Interviewer: What is the target, and where does the binder sit?

Designer: It is a tautomerase from Pseudoteredinibacter isoporae, possibly just one domain of the enzyme. The site spans several strands, their adjoining loops and two helical stretches.

Interviewer: The target sequence is: MNKYRVIASVHEGGVWEQRFKALEQAIKNAYGIVDPNASVSVVWQRIPAGQAYLAGEPSTTSTVVPPVPVDIKQEIREQFMHAVCQEWMEITGCSVNEIIVNAMNEDMVAKYMQISQGRLSKSKAKSRFALMFITALLKKWLRGYTSFNINLKS

The starting design, a 65-residue minibinder, is: MKIFLLSSNSYNGEIPNTVVLKAEFEDDDGNVYVILVERRGVYDISPELVEKMIEEAEETFKKIQ

The two are predicted to dock like this:
């Protein structure tokens, strides 16, 4: 069973907060196109107001990054992205211009995560990740989803 | 610190061949800005195209400052 961690970058207070169960299930169902034995989890990256832009303008566009195998056929990648995008629009009511799906190769996702961790101070990196994980577990217990604020302030 | 995530396989609804640059810019206060730049109908991703997309993201961040 292959494990896939999907990163969904979303606006604080967006419709996803009330629709996350349906959104996560839709992503899990779409993975049947890529890997019928996929184990899927979603991590919600919350972007505070005023910190997101598209084409030079303030934006609430969501980006969904579901990792895929490096050797995936392009036709399958596109079918998968289409399925995720369509379900996202149906569930949230957003327009086609408010969702971007990036079915990124697993090795690039791993590199992105490694670079993102490097934003923490050297002396505090492990304790900050531990606190972040504890906070995420508590929020998951209380709210039912795993999330973190994009700001990893020192 | 600046992170650029380029996708040649992003999907924006029904428009094929969309290229998306997601730029994450950290300011001095530790806030992280997400700046998206997209180009639609792209059949050939050249270094010149990527550089122009990066410049657009950087210009957007400068205006925010």
């Amino acid at each position: 069973m292959n494990k896939y961690r999907v990163i969904a970058s979303v606006h604080e207070g967006g419709v996803w907060e009330q629709r996350f169960k349906a959104l996560e299930q839709a992503i899990k169902n779409a993975y049947g196109i890529v890997d019928p034995n996929a184990s899927v989890s979603v991590v919600w990256q919350r972007i505070p107001a005023g910190q997101a832009y598209l084409a030079g303008e303030p934006s609430t566009t969501s980006t969904v990054v579901p990792p895929v195998p490096v050797d995936i056929k392009q036709e399958i990648r596109e079918q998968f992205m289409h399925a995720v995008c369509q379900e996202w629009m149906e569930i949230t009511g957003c327009s086609v211009n408010e969702i971007i799906v990036n079915a990124m190769n697993e090795d690039m996702v791993a590199k992105y995560m490694q670079i993102s961790q490097g934003r923490l101070s050297k002396s505090k990196a492990k304790s900050r990740f531990a606190l972040m994980f504890i906070t995420a577990l508590l929020k998951k217990w209380l709210r039912g989803y795993t999330s973190f604020n994009i700001n990893l302030k020192s | 610190m600046k992170i650029f995530l380029l996708s040649s396989n992003s999907y924006n609804g029904e428009i094929p061949n969309t290229v998306v640059l997601k730029a994450e810019f950290e300011d001095d206060d530790g806030n992280v800005y997400v700046i998206l730049v997209e180009r639609r109908g792209v059949y050939d991703i050249s270094p010149e195209l990527v550089e122009k997309m990066i410049e657009e993201a950087e210009e957007t961040f400068k205006k925010i400052q």

How do they meet?

Designer: The binder's second strand pairs with the target's backbone at Gln51, Tyr53 and Ala55, while its long opening loop runs past the target's helices. All structures here are computed, and every effect on binding comes from a calculated score rather than a measurement.

Interviewer: Each candidate mutates the incumbent, the best binder so far. What does E24Q+D29S do?

Designer: It scores about level with the start, which stays the incumbent. In the binder's first strand, Gln24 keeps the hydrogen bond to the target's Tyr112 but gives up packing there and the salt bridge to Arg119. That charge pair therefore seems dispensable in this setting. Position 29 only grazes the target either way.

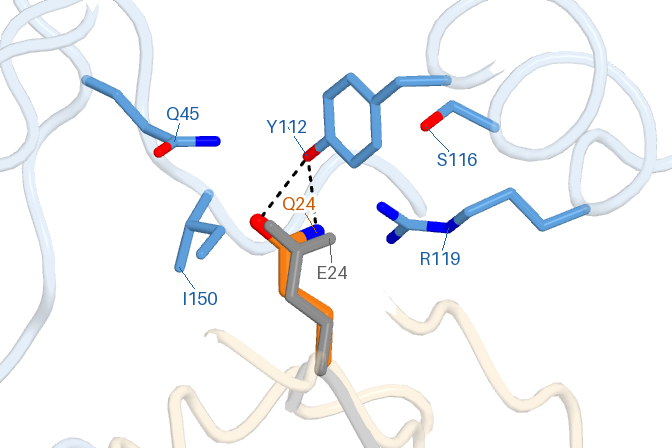
E24Q near the target's Tyr112 and Arg119, with the old side chain gray, the new one orange and target residues blue. In every panel, a dashed line is a polar contact in that particular model; the text goes by what most predictions agree on, which may be fewer bonds.

Interviewer: And S10A+P16Y+K22R?

Designer: That is a predicted gain, and it becomes the incumbent. In the binder's loop, Ala10 settles against the target's Asn102, and Tyr16 reaches Glu78, where proline had no stable contact. Arg22 keeps the hydrogen bond to the target's Ser9 and adds Gln45, plausibly through its broader, branched tip. Any of the three could contribute.

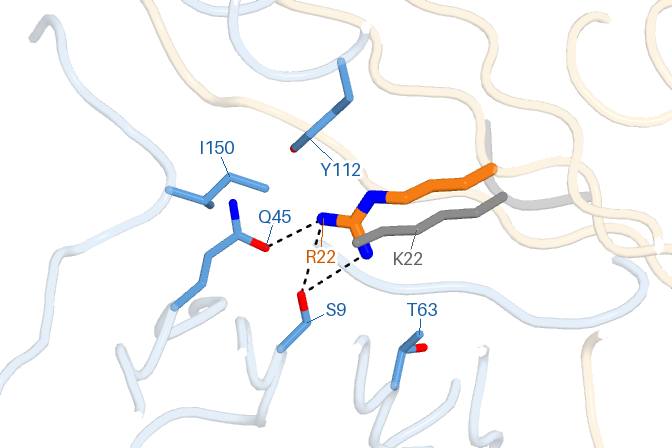
K22R beside the target's Ser9, Gln45 and Tyr112.

Interviewer: What about A10S+Y11K+V42A?

Designer: It scores below the incumbent. The binder's Tyr11 lay against the target's Met81, His82 and Cys85, hydrogen-bonding to His82 and to the Val101 backbone. Lysine only skims that area, probably a poor substitute for a broad ring. Ser10 also leaves the target's Asn102, while position 42 stays out of contact.

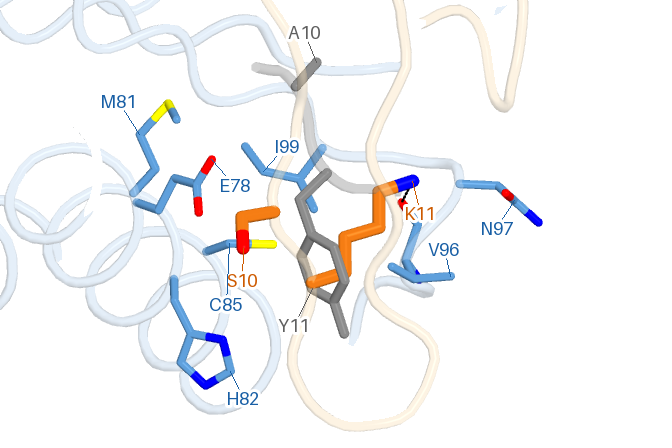
Y11K and A10S near the target's Met81, His82 and Cys85, with the old binder overlaid on the new pose.

Interviewer: How does I3W+Y11H+E56V fare?

Designer: It brings a large predicted loss. The binder's His11 rests against the target's Glu78 instead of occupying tyrosine's site, so a ring alone apparently does not suffice. Trp3 loses isoleucine's contact with the target's Ile115, and Val56 makes no lasting contact.

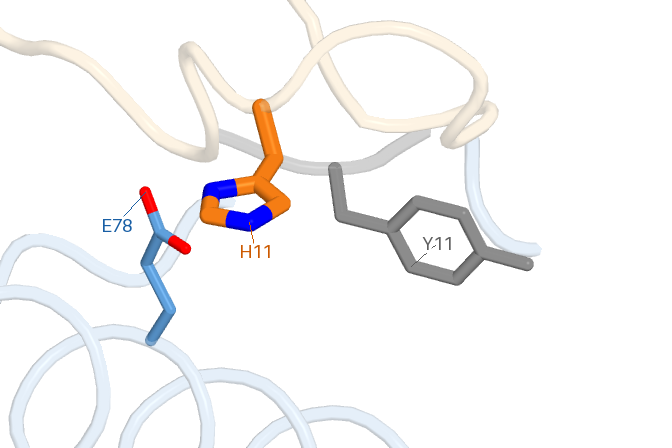
Y11H and the target's Glu78, with the old binder overlaid on the new pose.

Interviewer: What happens with Y33H+I35E, in the second strand?

Designer: The pair is predicted to bind worse. Yet His33 adds contact with the target's Tyr53, and Glu35 hydrogen-bonds to the backbone of Ala55 and Gly56. Elsewhere, the binder's Val34 leaves the target's Ile47, and Glu24 loses its bond to Tyr112. These exchanges do not clearly explain the drop.

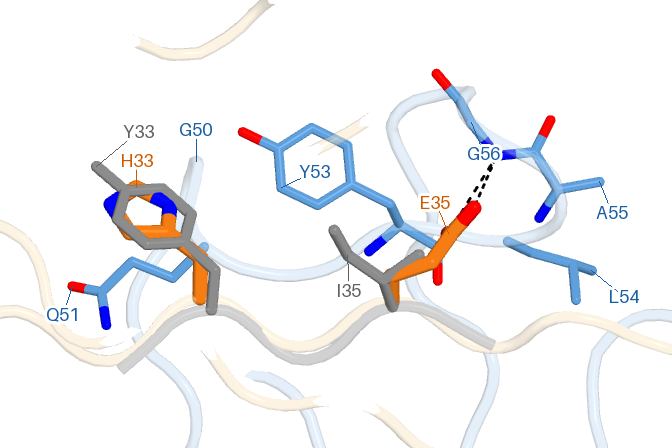
Y33H and I35E beside the target's Gln51, Tyr53, Ala55 and Gly56.

Interviewer: And L5V+R22S?

Designer: It scores far below the incumbent, and no reliable binding arrangement emerges. The binder's Leu5 had touched the target's Tyr112, while Arg22 bonded to Ser9 and Gln45. Both replacements are shorter and may fall short of those partners, but that is only an inference.

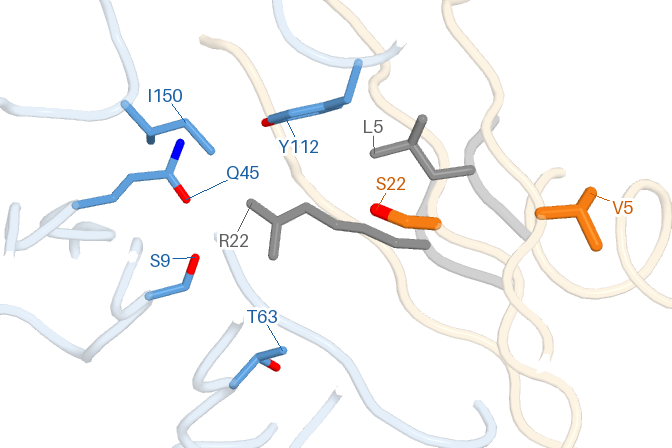
R22S and L5V overlaid on the earlier design's pose, near the target's Ser9, Gln45 and Tyr112.

Interviewer: What does V32W+L36F+E38K do?

Designer: The result is a predicted loss. Strand pairing survives, Trp32 keeps valine's partners, and Phe36 adds the target's Thr63. However, Lys38 largely withdraws from the target's Leu54, and the binder's Glu24 loses its salt bridge. Extra bulk brings no evident benefit, though the cause of the decline is unclear.

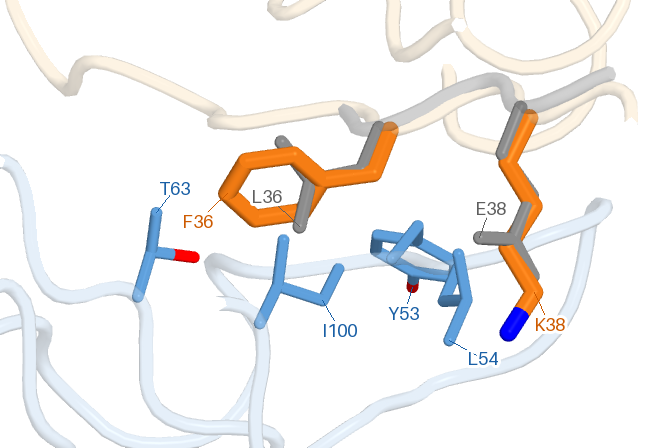
L36F and E38K near the target's Tyr53, Leu54 and Thr63.

Interviewer: How about Y16L+N31R?

Designer: There is essentially no predicted change, so the incumbent stays. Leu16 lies against the target's Glu78 as tyrosine did, suggesting that this contact needs neither ring nor hydroxyl. Arg31 makes fuller contact with the target's Gln51, without a net benefit.

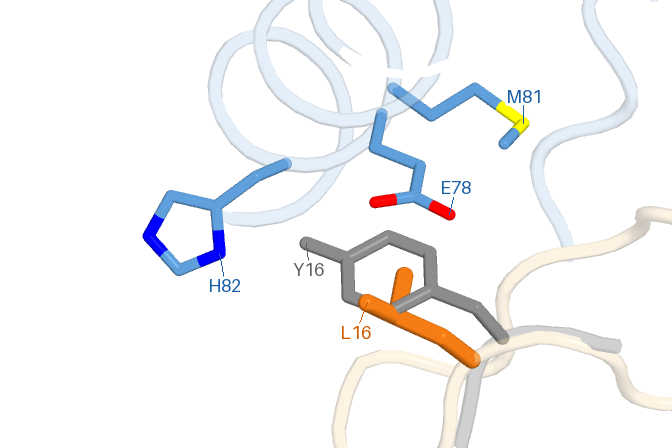
Y16L beside the target's Glu78, Met81 and His82.

Interviewer: And Y11F+Y16F+E24I?

Designer: That candidate is predicted to bind far worse. Phe11 retains tyrosine's packing and backbone bond but lacks the hydroxyl to bond with the target's His82. Phe16 adds the target's Met81. Ile24 loses the polar links to the target's Tyr112 and Arg119. Lost polar contacts may matter, but neither position is tested alone.

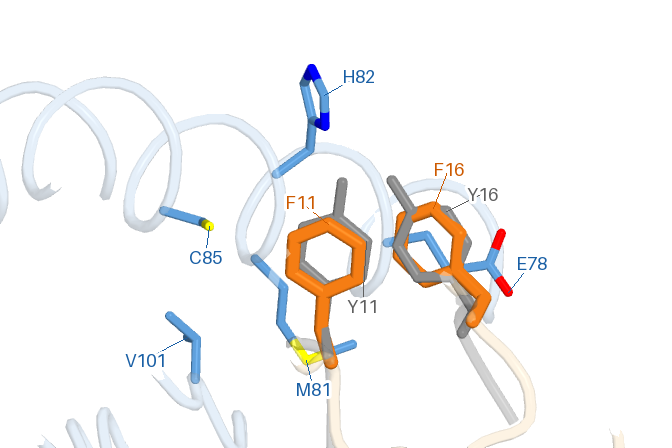
Y11F and Y16F near the target's Glu78, Met81, His82 and Cys85.

Interviewer: What comes of Y16K+E24M+N31F?

Designer: It scores below the incumbent, even though Lys16 forms a salt bridge with the target's Glu78 and Phe31 rests on Gln51. Met24 touches the target's Tyr112 and Ile150 but loses glutamate's polar bonds. Since glutamine was tolerated earlier, hydrogen bonding may matter more than charge at position 24.

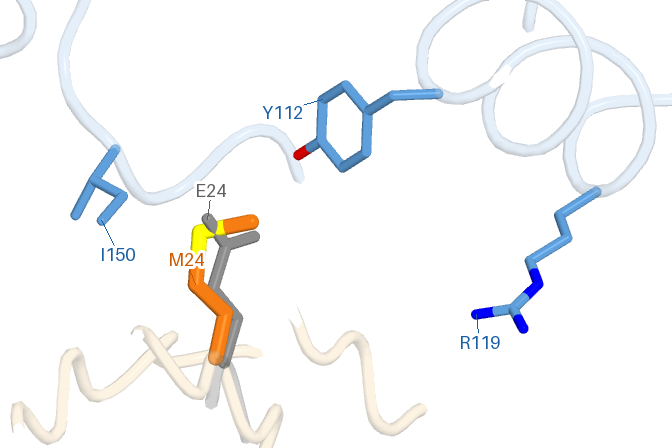
E24M among the target's Tyr112, Arg119 and Ile150.

Interviewer: What about L5P+N12V?

Designer: This pair scores above the incumbent and replaces it. The binder's Leu5 touched only the target's Tyr112, whereas Pro5 nestles against Met108, Lys111, Tyr112 and Ile115, with the neighboring Phe4 joining in. Val12 covers the target's Ile100, and the binder's Gly13 gains a backbone bond to Val96. Proline may stiffen the loop while valine supplies a nonpolar match. The predicted gain comes despite Tyr11 losing its hydrogen bond to the target's His82.

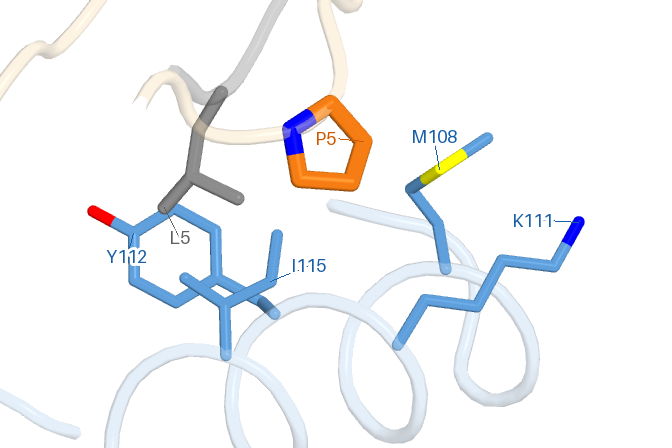
L5P against the target's Met108, Lys111, Tyr112 and Ile115.

Interviewer: How does E14G+Y16E+I64M compare with that incumbent?

Designer: It is a predicted loss. Glu16 puts a negative charge beside the target's Glu78, which probably repels it, and Gly14 surrenders most of the contact with Val96. In the binder's helix, Met64 preserves the contact with the target's Tyr53.

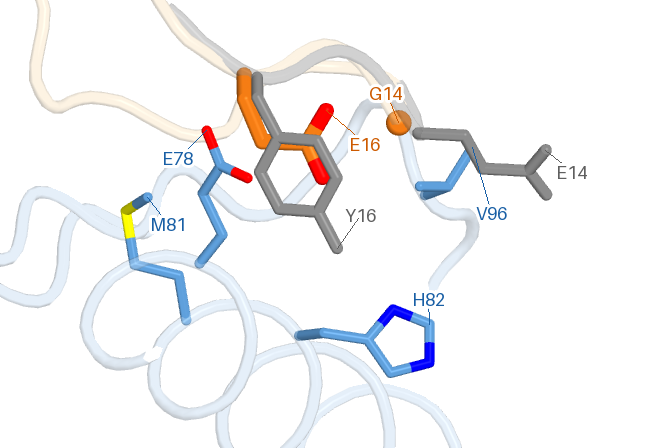
Y16E and E14G near the target's Glu78 and Val96.

Interviewer: And V12L+R22Y+V32H?

Designer: It scores far lower. Tyr22 keeps a bond to the target's Gln45 but loses Ser9 and also Tyr112, which arginine reaches in this incumbent. His32 keeps the backbone bonds but leaves the target's Arg119, while Leu12 still covers Ile100. The thinner network around position 22 is one plausible cause.

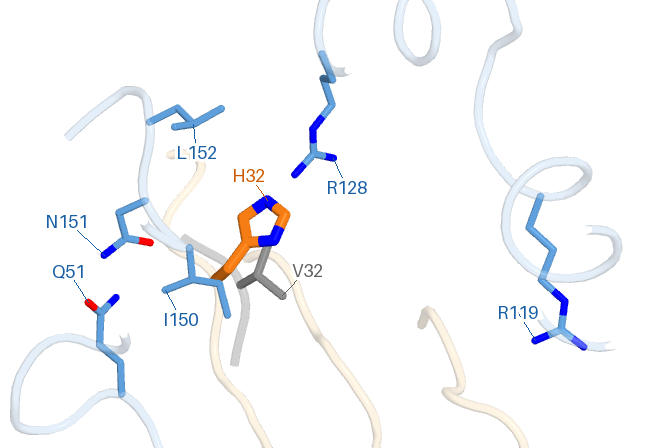
V32H near the target's Gln51, Arg119, Ile150 and Asn151.

Interviewer: What does V32Q+R40Q do?

Designer: It is predicted to bind worse. Gln32 also loses valine's contact with the target's Arg119, and Gln40 gives up the hydrogen bond to Asn97, perhaps because it is shorter than arginine. The binder's Lys2 additionally ends up near the target's like-charged Arg119.

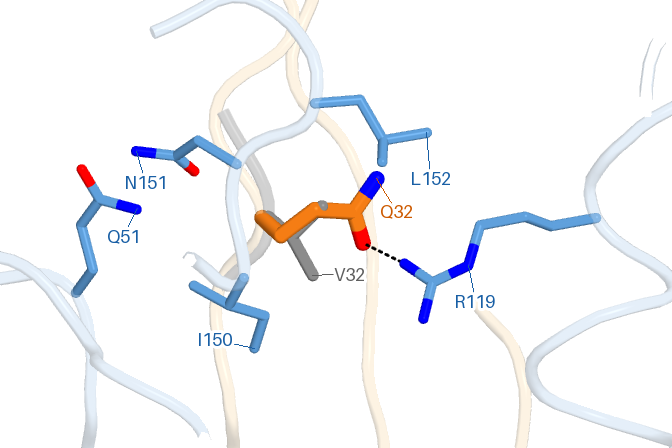
V32Q beside the target's Gln51, Arg119 and Ile150.

Interviewer: How about G30N+N31S+V34F?

Designer: The predicted loss is large, with no trustworthy placement of the binder. Val34 had rested on the target's Ile47 while its backbone paired with Gln51 and Tyr53, so phenylalanine might crowd that junction. Positions 30 and 31 had only marginal contacts, but replacing glycine could also strain the binder's fold.

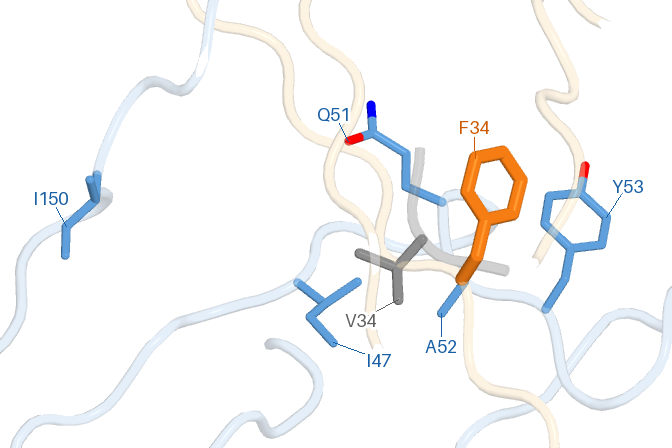
V34F near the target's Ile47, Gln51 and Tyr53.

Interviewer: And P5E+L6P+Y16P?

Designer: It scores below the incumbent. Glu5 retains only the target's Met108 from proline's patch, and a charged side chain probably suits that largely nonpolar surface poorly. Pro16 lets go of the target's Glu78, and Pro6 makes no stable contact.

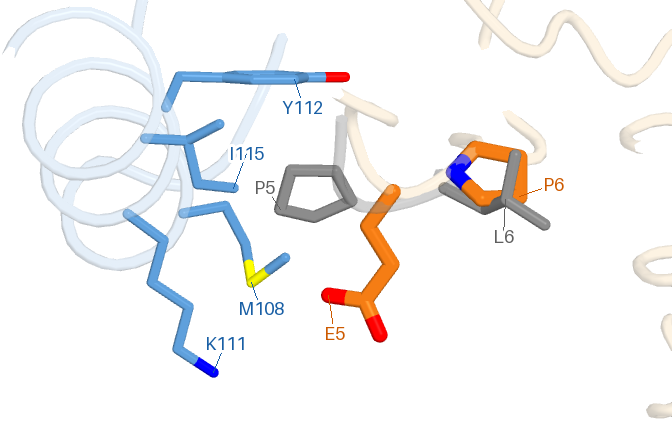
P5E and L6P near the target's Met108, Lys111, Tyr112 and Ile115.

Interviewer: What happens with Y11V+N17Q+E26W?

Designer: It is predicted to bind much worse. Val11 loses all of tyrosine's contacts, and the binder's Pro5 and Val12 lose packing too, suggesting that Tyr11 helps seat the whole loop. Gln17 remains peripheral, and Trp26's new contact with the target's Arg119 does not compensate.

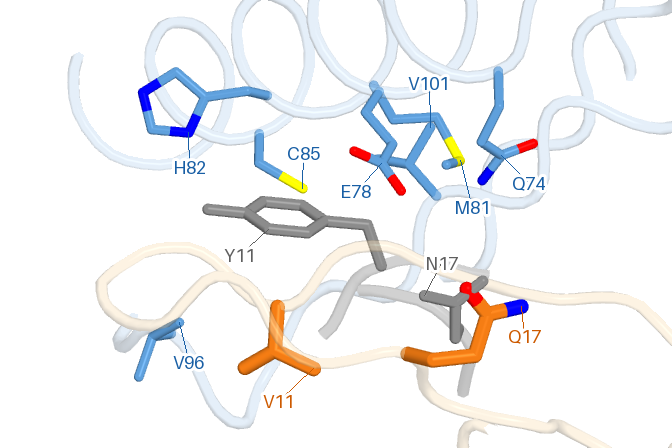
Y11V and N17Q near the target's Gln74, Glu78, Met81, His82 and Cys85.

Interviewer: And F4W+Y11R+L36M?

Designer: That gives a large predicted loss, and the binder shifts. Arg11 abandons tyrosine's site for the target's Val96 and Asn97, while the binder's Pro5 slips off Lys111 and Ile115. Trp4 and Met36 keep their predecessors' contacts, making position 11 the likeliest, though unproven, cause.

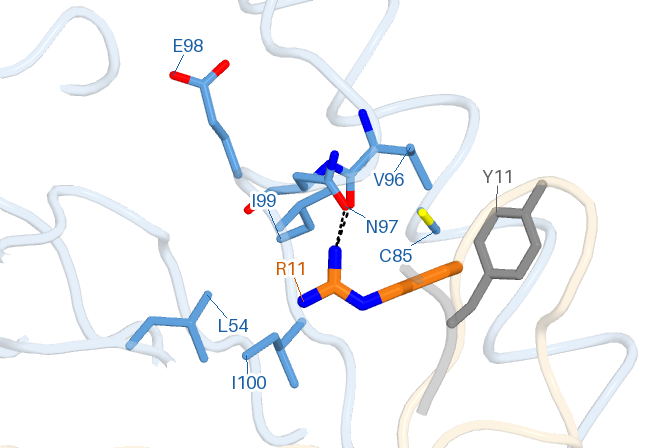
Y11R near the target's Val96 and Asn97, with the old binder overlaid on the new pose.

Interviewer: What about F4H+Y16Q+V32L?

Designer: It scores below the incumbent, with the binder displaced. His4 loses the target's Tyr112 and Ile115, Gln16 loses Glu78, and the binder's Pro5 loses most of its patch. Leu32 preserves valine's contacts, so the more polar loop residues seem the likelier explanation.

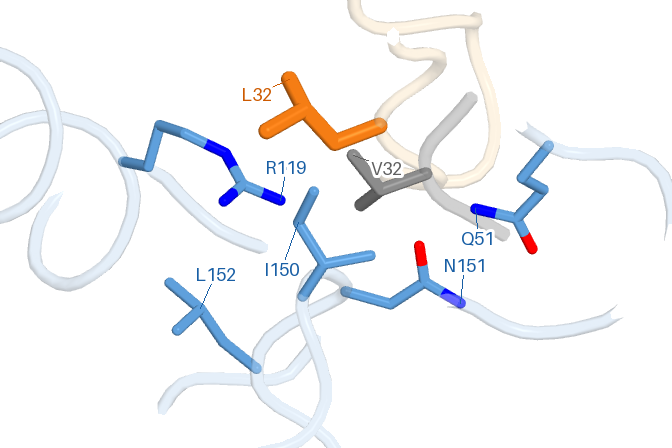
V32L beside the target's Gln51, Arg119 and Ile150.

Interviewer: Which design is best overall?

Designer: The one combining S10A+P16Y+K22R with L5P+N12V. It scores far above the start, and its interface is predicted with confidence.

Its sequence is: MKIFPLSSNAYVGEIYNTVVLRAEFEDDDGNVYVILVERRGVYDISPELVEKMIEEAEETFKKIQ

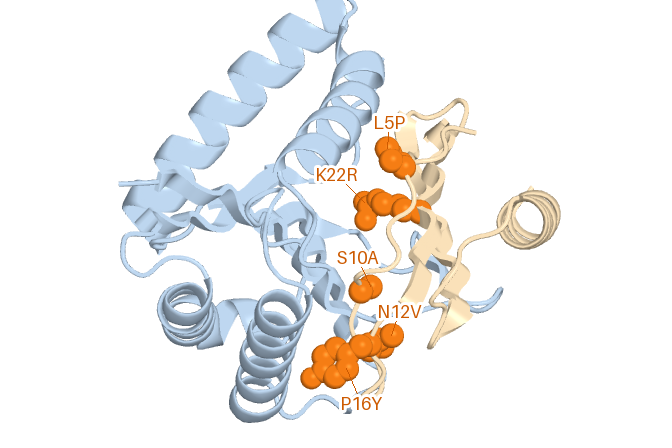
The final complex, with the target pale blue, the binder pale orange and side chains that differ from the start as orange spheres.

Interviewer: What does this target want from a binder?

Designer: The predictions favor a closely fitted loop alongside a paired strand, although mutations always came in groups, leaving individual roles inferred. In the loop, they favor Phe4 and Pro5 on the target's Tyr112 and Ile115, a small Ala10 by Asn102, and nonpolar Val12 on Ile100. They favor Tyr11 against the target's Met81, His82 and Cys85: every candidate replacing it scores lower. Tyrosine or leucine suits position 16, beside the target's Glu78.

In the binder's strands, they favor Arg22 bonding to the target's Ser9, Gln45 and Tyr112, a polar residue at 24, and Arg40 reaching Asn97. Val32, Val34 and Leu36 supply modest nonpolar side chains while their backbones pair with the target.

The predictions argue against added bulk along that strand, negative charge facing the target's Glu78, and polar replacements for the binder's Phe4 or Pro5, even when a candidate picks up new contacts elsewhere.